Reading an antibody interface through its mutants

The target is a WGR domain-containing protein from Desulfovibrionaceae, possibly just one domain of it: MQDDAASPGWYPANQLVSGPIIQRLDQYIPAVQNDPDFLLSLPQYPRIALESPSASGGKFWLGVAMETGISVRWGKLGTKGTVKHIPITQCKNKNPVLELKHRLQSKMNNGYNIIPHETVVP

The starting binder is an antibody Fv: VH: EVQLVQSGAEVKKPGSSVKVSCKASGGIFKDYSISWVRQAPGQGLEWMGGIIILLDTANYAQKFQGRVTITADESTSTAYMELSSLRSEDTAVYYCARKPIVYTKRTPDFVSWGQGTLVTVSS VL: NFMLTQPHSVSESPGKTVTISCTRSSGSIGDVNVYWYQQRPGSAPTTVIYRFNKRPSGVPDRFSGSIDSSSNSASLTISGLKTEDEADYYCQSSDNPRKTQVFGGGTKLTVL

Predicted starting complex, target first:
Amino acid sequence: MQDDAASPGWYPANQLVSGPIIQRLDQYIPAVQNDPDFLLSLPQYPRIALESPSASGGKFWLGVAMETGISVRWGKLGTKGTVKHIPITQCKNKNPVLELKHRLQSKMNNGYNIIPHETVVP
Amino acid sequence: EVQLVQSGAEVKKPGSSVKVSCKASGGIFKDYSISWVRQAPGQGLEWMGGIIILLDTANYAQKFQGRVTITADESTSTAYMELSSLRSEDTAVYYCARKPIVYTKRTPDFVSWGQGTLVTVSS
Amino acid sequence: NFMLTQPHSVSESPGKTVTISCTRSSGSIGDVNVYWYQQRPGSAPTTVIYRFNKRPSGVPDRFSGSIDSSSNSASLTISGLKTEDEADYYCQSSDNPRKTQVFGGGTKLTVL
């Protein structure tokens, strides 16, 4: 069960996943526009963890906004999945937080749920 | 406790509109989606549409596209379904149902249903 | 566009086991969530299975859900059947590309 999202401690150590997720991303979008190094000043990069469970094993999606773009990891629940970095030049308005928000909205419209936790080390 | 309380029964004439409310209590309102499901007399359950409250995004079944509008008011924790151009075949019980989309320790992890609202369309 | 097909009715004696099927016409049922609802006459539906095989608090463990990939179907199994289990049962799954939900036609369970 080492790679299982159902391990003890389902509740996140950080509080980013709970509460008004969109509101926090909306606060960071102008901050990144005004200061390209804003994300470096945070104790953690903003990140989103999503799942879409199913009998075939389900899927996950992780995204992390960094000063250089976003890193994403996705695949079948319980696997390492595929990692990809999307450079800042390919982010909407060259804003990694805006790109992260748009991807979150797209995934939730496709049946993904926000889950508490899991630090991604891309 | 999670509770969904719907507005009372309505009698409507063909060609008019109806707006049914669904007041949610318990949990954080934005952590859910709300669906609207109807059931005509003697018939099965039919999904009409739903709203992802956090995103303020509604989606509708093709059959109802153009006639139904689903909204949510965060300040009152209330969702609404409005169905226009009513016909006699729209006579049904209309249910709201709530499903979590943000999982936390405090979030119920199953679908909850309102009590239903009878809408009768007769001339 | 897909359909969820359920038998119109099933019946079985108290104490026995019944299985209600829910077959998806296209797209893999194993790639989506599946819900099962119980509706007694004159009442709102209640959830008996979520996430294809999980029970809400208060639902007896004699209710179980499963998926069969080869027949592209979900099943609700009720063991130790009681007269109070007499109800209509509906399955539901998602059409993710269209961002919509689909209900099965419902199954009337009679406990004789």
């Amino acid at each position: 069960m080492q790679d299982d999202a159902a391990s003890p401690g389902w509740y996140p150590a950080n509080q980013l996943v709970s509460g008004p997720i969109i509101q926090r991303l909306d606060q960071y979008i102008p901050a990144v526009q005004n200061d390209p190094d804003f994300l470096l000043s945070l104790p953690q990069y903003p990140r989103i963890a999503l799942e879409s469970p199913s009998a075939s094993g389900g899927k996950f999606w992780l995204g992390v906004a960094m000063e250089t773009g976003i890193s994403v990891r996705w695949g079948k629940l319980g696997t390492k999945g595929t990692v990809k970095h999307i450079p800042i030049t390919q982010c909407k308005n060259k804003n990694p937080v805006l790109e992260l928000k748009h991807r979150l909205q797209s995934k939730m419209n496709n049946g993904y749920n926000i889950i508490p936790h899991e630090t991604v080390v891309p | 406790e999670v509770q969904l309380v719907q507005s009372g029964a309505e009698v409507k004439k063909p060609g008019s509109s109806v707006k049914v409310s669904c007041k949610a209590s318990g949990g954080i309102f934005k952590d859910y989606s709300i669906s609207w499901v109807r059931q005509a007399p003697g018939q099965g359950l039919e999904w009409m549409g739903g709203i992802i409250i956090l995103l303020d995004t509604a989606n509708y079944a093709q059959k109802f596209q153009g006639r139904v509008t689903i909204t949510a008011d965060e300040s009152t924790s209330t969702a609404y379904m409005e169905l226009s151009s009513l016909r006699s075949e729209d006579t049904a019980v209309y249910y709201c149902a709530r499903k979590p989309i943000v999982y936390t320790k405090r979030t119920p992890d199953f679908v909850s249903w309102g009590q239903g609202t009878l809408v009768t369309v007769s001339s | 566009n897909f359909m969820l097909t359920q038998p119109h009715s099933v019946s079985e004696s108290p104490g026995k086991t019944v299985t209600i099927s829910c077959t998806r016409s296209s797209g893999s049922i194993g790639d989506v969530n599946v819900y099962w609802y119980q509706q007694r006459p004159g009442s709102a539906p209640t959830t008996v299975i979520y996430r294809f095989n999980k029970r809400p608090s208060g639902v007896p463990d004699r209710f179980s859900g499963s998926i069969d990939s080869s027949s592209n179907s979900a099943s609700l199994t009720i063991s130790g059947l009681k007269t109070e289990d007499e109800a209509d049962y509906y399955c539901q799954s998602s059409d993710n590309p269209r961002k919509t939900q689909v209900f099965g036609g419902g199954t009337k369970l009679t406990v004789l």

Numbering runs sequentially along each chain rather than by an antibody scheme. Binder residues are labelled heavy-chain or light-chain, and all others belong to the target.

The site has a helical face, where the heavy chain's CDR-H2 meets target Ile22, Gln105 and Met108, and the light chain's CDR-L3 meets Asn109. CDR-H3 lies along the target loop carrying Asn113 and Ile114, while CDR-L1 and CDR-L2 cover the strand residue Glu51 and the loop from Pro53 to Ser56.

All structures and binding effects here are computed, not measured. Each mutant is built on and compared with the reference, the best design up to that point.

Q: Heavy-chain Ile52, in CDR-H2, only grazes target Met108 and Asn109. What does I52T do?

A: Computed binding goes down, so the starting design remains the reference. The mutant has no reliable pose to inspect. Threonine is smaller and more polar than isoleucine, and may be a poorer neighbour for the methionine.

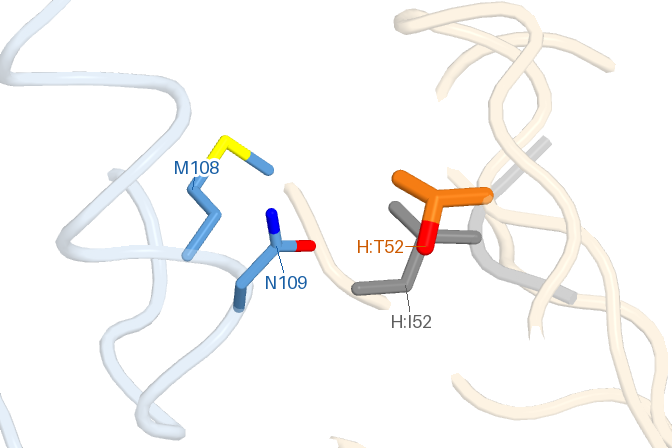
Heavy-chain I52T beside target Met108 and Asn109, with the old side chain gray, the new one orange and target residues blue. These views use one predicted model apiece and draw its polar contacts as dashes; the text goes by what most predictions agree on, which may be fewer bonds.

Q: In CDR-H3, heavy-chain Tyr103 rests against target Asn113 and hydrogen-bonds to it, while its backbone pairs with that of Ile114. How does Y103L fare?

A: It is predicted to bind better and becomes the reference. Leucine gives up the hydrogen bond to Asn113 but keeps the packing and the backbone pairing. That polar contact appears dispensable, and a smaller aliphatic side chain may fit the loop more easily.

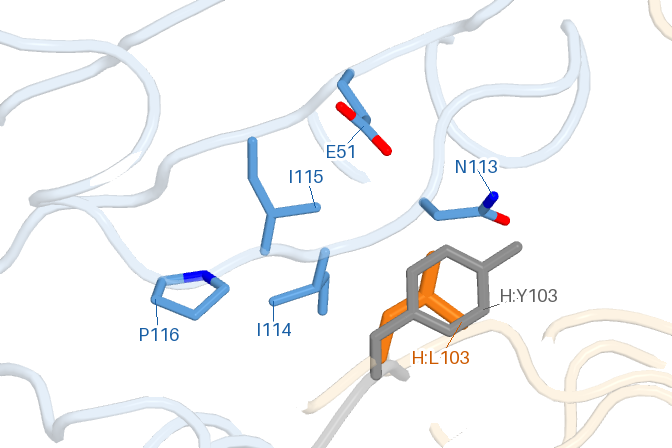
Heavy-chain Y103L with target Glu51 and Asn113 through Pro116.

Q: Heavy-chain Leu55 leans on Gln105 in a target helix. What follows from L55Y?

A: The predicted effect is negative, and leucine stays. The mutant cannot be placed with confidence, but a helix offers little give and may lack room for a long, rigid ring.

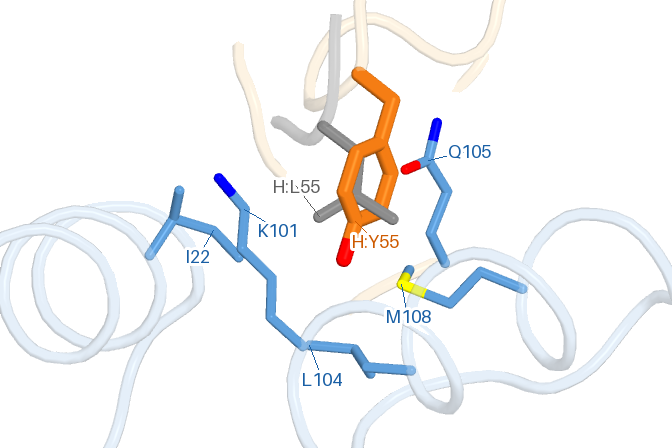
Heavy-chain L55Y among target Ile22, Lys101, Leu104, Gln105 and Met108.

Q: Heavy-chain Val102 sits against target Ser18 and Ile114. What happens when V102I adds a carbon?

A: The mutant is inferior by the score and is set aside. Its pose is too uncertain to supply an explanation. Since both side chains are hydrophobic and branch next to the backbone, size is the likeliest issue.

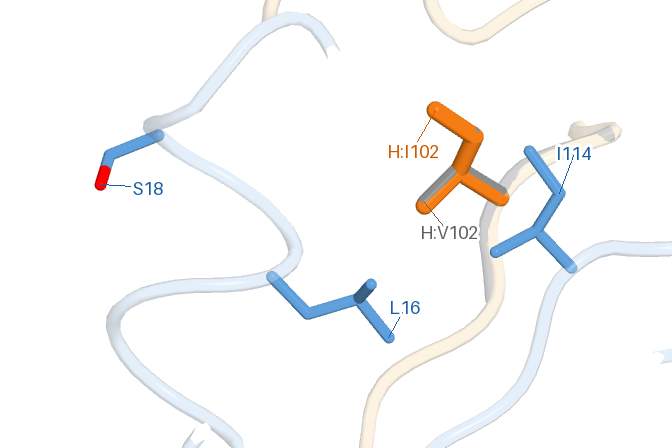
Heavy-chain V102I near target Leu16, Ser18 and Ile114.

Q: In CDR-L1, the backbone of light-chain Gly30 hydrogen-bonds to target Ser54, Ala55 and Ser56, and light-chain Asp31 also bonds to Ser56. What do G30Y and D31A do together?

A: Computed binding goes down sharply, and neither change is kept. No dependable pose emerges. Glycine may permit a backbone shape that tyrosine resists, and alanine's side chain cannot hydrogen-bond, so either change or both could be responsible.

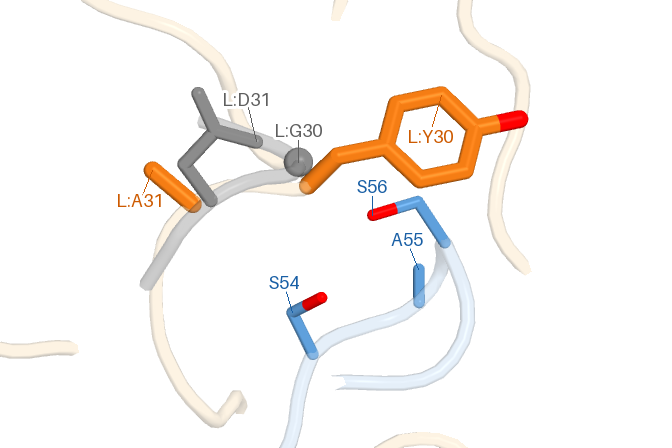
Light-chain G30Y and D31A facing target Ser54, Ala55 and Ser56.

Q: Light-chain Arg51, in CDR-L2, forms a salt bridge with target Glu51 and lies against Pro53. How does R51Y compare?

A: The predicted effect is roughly neutral, and the reference keeps arginine. Tyrosine loses the salt bridge, holds on to Pro53 and adds a hydrogen bond to Asn113. One polar interaction plausibly pays for the other.

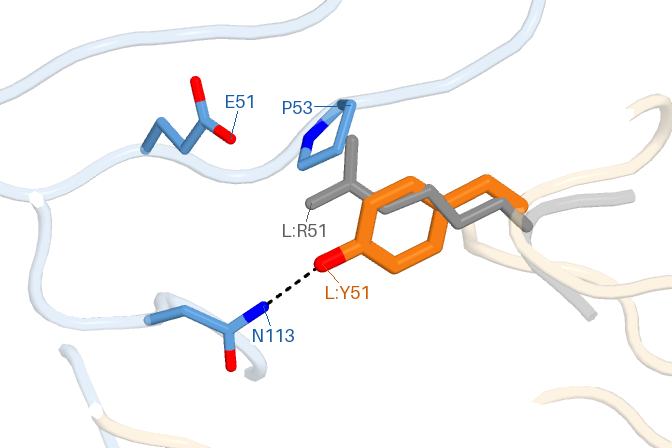
Light-chain R51Y with target Glu51, Pro53 and Asn113.

Q: Heavy-chain Ile101 presses on target Met108 and shares a backbone hydrogen bond with Ile114. What comes of removing a carbon with I101V?

A: Computed binding goes up, and valine is carried forward. It has the same partners as isoleucine, so the contacts do not explain the gain. Perhaps the shorter side chain lets the backbones pair with less crowding.

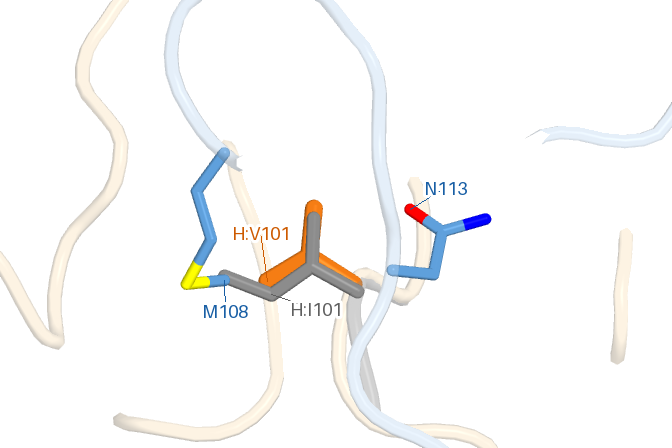
Heavy-chain I101V beside target Met108 and Asn113.

Q: Heavy-chain Thr57 just brushes target Asn109, and light-chain Ser94, in CDR-L3, has no lasting contact with the target. What is the effect of heavy-chain T57S with light-chain S94R?

A: The pair is superior by the score, and both changes enter the reference. Heavy-chain Ser57 hydrogen-bonds to Asn109, while light-chain Arg94 bonds to that residue's backbone and lies over Gly111. Light-chain Asn33 also gains contact with Pro53. The added bonding around Asn109 probably helps, though neither change can be credited separately.

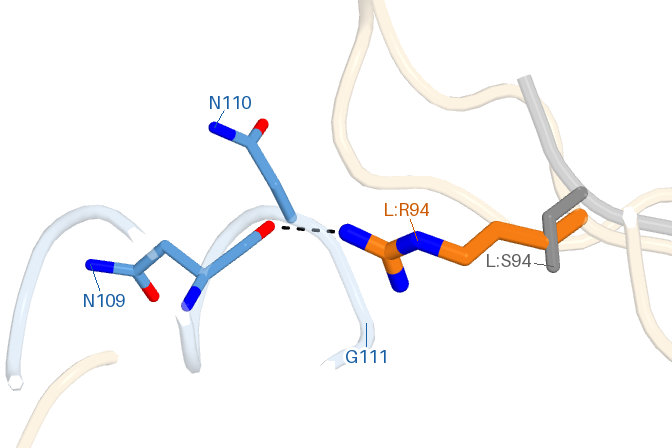
Light-chain S94R with target Asn109, Asn110 and Gly111.

Q: Heavy-chain Val101 meets target Met108 and the Ile114 backbone, while light-chain Arg51 engages Glu51 and Pro53. What if heavy-chain V101Y and light-chain R51Y are combined?

A: This mutant is predicted to bind far worse and is dropped. The Met108, Ile114 and Pro53 contacts survive, but the salt bridge goes, as does a hydrogen bond from heavy-chain Lys99 to Asn113. Because R51Y alone is about neutral in an earlier reference, bulk at heavy-chain 101 is the main suspect, although V101Y is not tested alone.

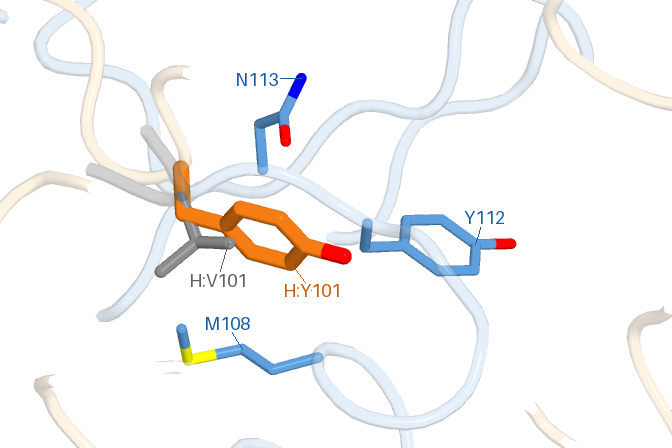
Heavy-chain V101Y near target Met108, Tyr112 and Asn113.

Q: Light-chain Asn33 rests on target Pro53. How does N33Y turn out?

A: The predicted effect is strongly negative, so the reference stands. Tyrosine still meets Pro53, and light-chain Asn96 gains contact with Asn110. However, heavy-chain Lys99 loses its bond to Asn113, and light-chain Gly30 loses its bonds to Ser54 and the Ser56 backbone. The large ring seems to push neighbouring contacts out of place.

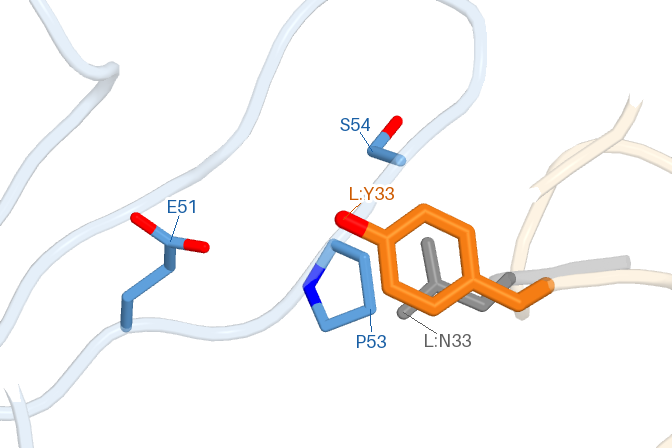
Light-chain N33Y with target Glu51, Pro53 and Ser54.

Q: Heavy-chain Ile52 now nestles against target Met108. What does its isomer do in I52L?

A: Computed binding stays about level, and isoleucine remains. Leucine reaches both Met108 and Asn109 without clear benefit. Set beside the threonine result, this suggests that hydrophobic bulk matters more here than the branching pattern.

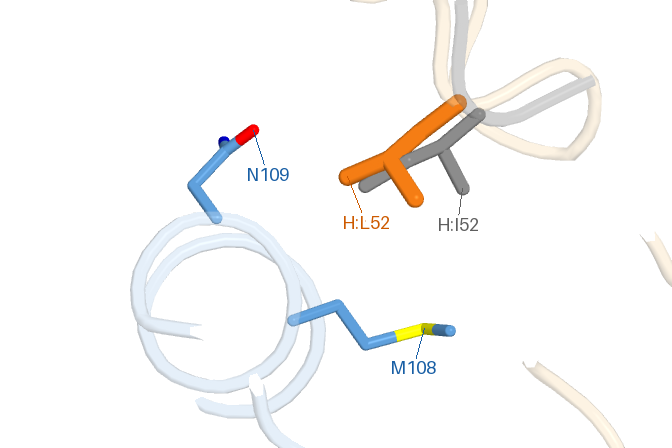
Heavy-chain I52L beside target Met108 and Asn109.

Q: Light-chain Arg94 hydrogen-bonds to the backbone of target Asn109 and covers Gly111. Where does R94H lead?

A: The mutant is about equal by the score and is not adopted. Histidine trades those contacts for packing against Asn110, and light-chain Asn33 leaves Pro53. Meanwhile Asn109 gains contact with heavy-chain Ile52 and a hydrogen bond from heavy-chain Asn59, which may offset the losses.

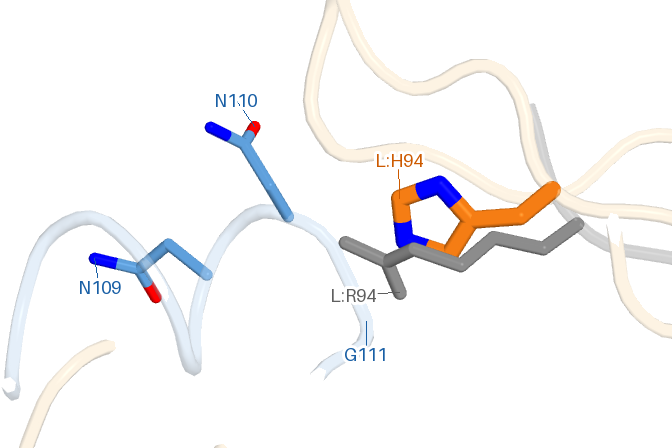
Light-chain R94H with target Asn109, Asn110 and Gly111.

Q: Starting from the same light-chain Arg94, with its hold on target Asn109 and Gly111, what does R94K do?

A: It is predicted to bind worse, and arginine stays. Lysine touches Asn110 and Gly111 but misses the Asn109 backbone, with none of the compensation seen for histidine. Positive charge alone is apparently not enough.

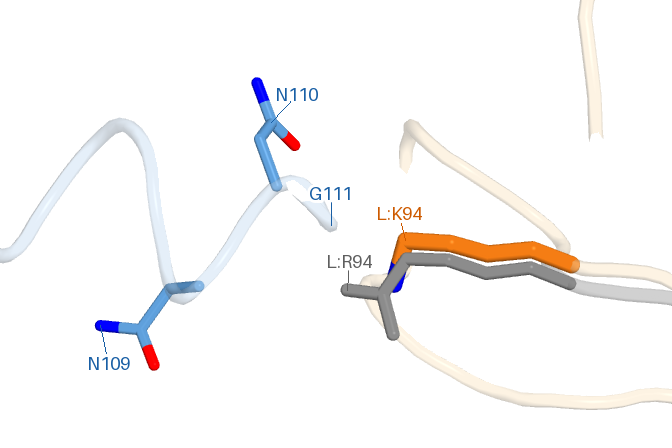
Light-chain R94K with target Asn109, Asn110 and Gly111.

Q: Heavy-chain Pro100 has only glancing contact with target Asn113, and light-chain Asn33 sits against Pro53. What results from heavy-chain P100L with light-chain N33A?

A: The predicted effect is positive, and this mutant becomes the reference. Leucine only skims Asn113, as alanine does Pro53, so the gains lie elsewhere. Heavy-chain Ile52 reaches Asn109, heavy-chain Asn59 hydrogen-bonds to it, and light-chain Asn96 bonds to the Asn110 backbone, while light-chain Gly30 lets go of Ser54 and Ser56. A freer CDR-H3, a smaller side chain near Pro53, or both may let the antibody settle toward the helix.

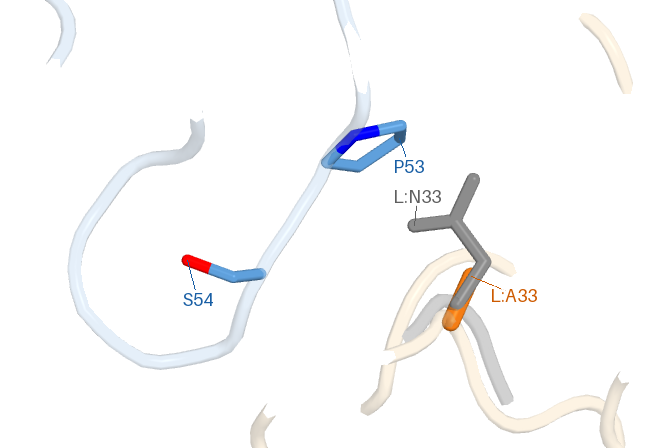
Light-chain N33A near target Pro53 and Ser54.

Q: Heavy-chain Val101 contacts target Met108 and the Ile114 backbone, and light-chain Asn96 lies against Asn110 and bonds to its backbone. How do heavy-chain V101W and light-chain N96H fare?

A: Computed binding goes down steeply, and the reference is unchanged. There is no trustworthy pose. Tryptophan may crowd the site, as suspected for tyrosine, but histidine could also disrupt the Asn110 bond, and the effects cannot be separated.

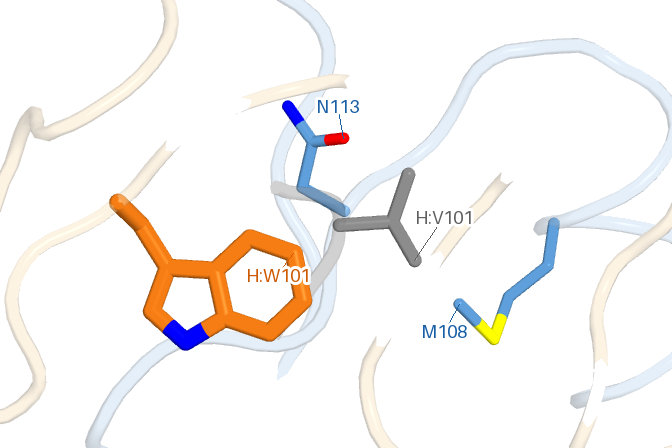
Heavy-chain V101W laid onto the reference's pose, with target Met108 and Asn113.

The best design overall carries heavy-chain T57S, P100L, I101V and Y103L with light-chain N33A and S94R. It is predicted to bind far better than the start, through a confidently modelled interface.

Its sequence is: VH: EVQLVQSGAEVKKPGSSVKVSCKASGGIFKDYSISWVRQAPGQGLEWMGGIIILLDSANYAQKFQGRVTITADESTSTAYMELSSLRSEDTAVYYCARKLVVLTKRTPDFVSWGQGTLVTVSS VL: NFMLTQPHSVSESPGKTVTISCTRSSGSIGDVAVYWYQQRPGSAPTTVIYRFNKRPSGVPDRFSGSIDSSSNSASLTISGLKTEDEADYYCQSRDNPRKTQVFGGGTKLTVL

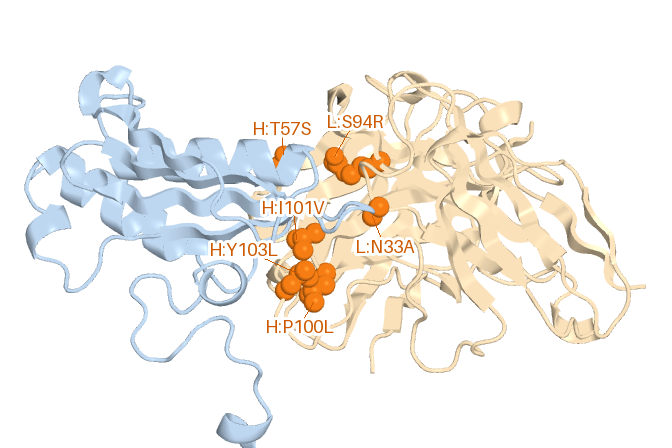
The final complex, with the target pale blue, the binder pale orange and side chains that differ from the start as orange spheres.

What, then, does this target want? Against Ile22, Gln105 and Met108, the predictions favor aliphatic side chains: isoleucine or leucine at heavy-chain 52, beside the leucines at heavy-chain 54 and 55. Along Asn113 to Ile115 they favor heavy-chain Val101, Val102 and Leu103, with the outer two pairing with the Ile114 backbone and heavy-chain Lys99 bonding to Asn113.

Around target Asn109 and Asn110, the favored design offers hydrogen bonds from heavy-chain Ser57 and Asn59 and light-chain Arg94, Asn96 and Lys99. Histidine does about as well at light-chain 94. Near Glu51 to Ala55, light-chain 51 accepts arginine or tyrosine, light-chain Phe52 supplies packing, and light-chain Gly30 supplies a backbone bond. Light-chain Ala33 is favored in company with heavy-chain Leu100.

The predictions argue against threonine at heavy-chain 52, lysine at light-chain 94, and added bulk at heavy-chain 55 or 102 or light-chain 33. On the less direct evidence of paired changes, they also discourage large rings at heavy-chain 101 and replacing light-chain Gly30 and Asp31 together.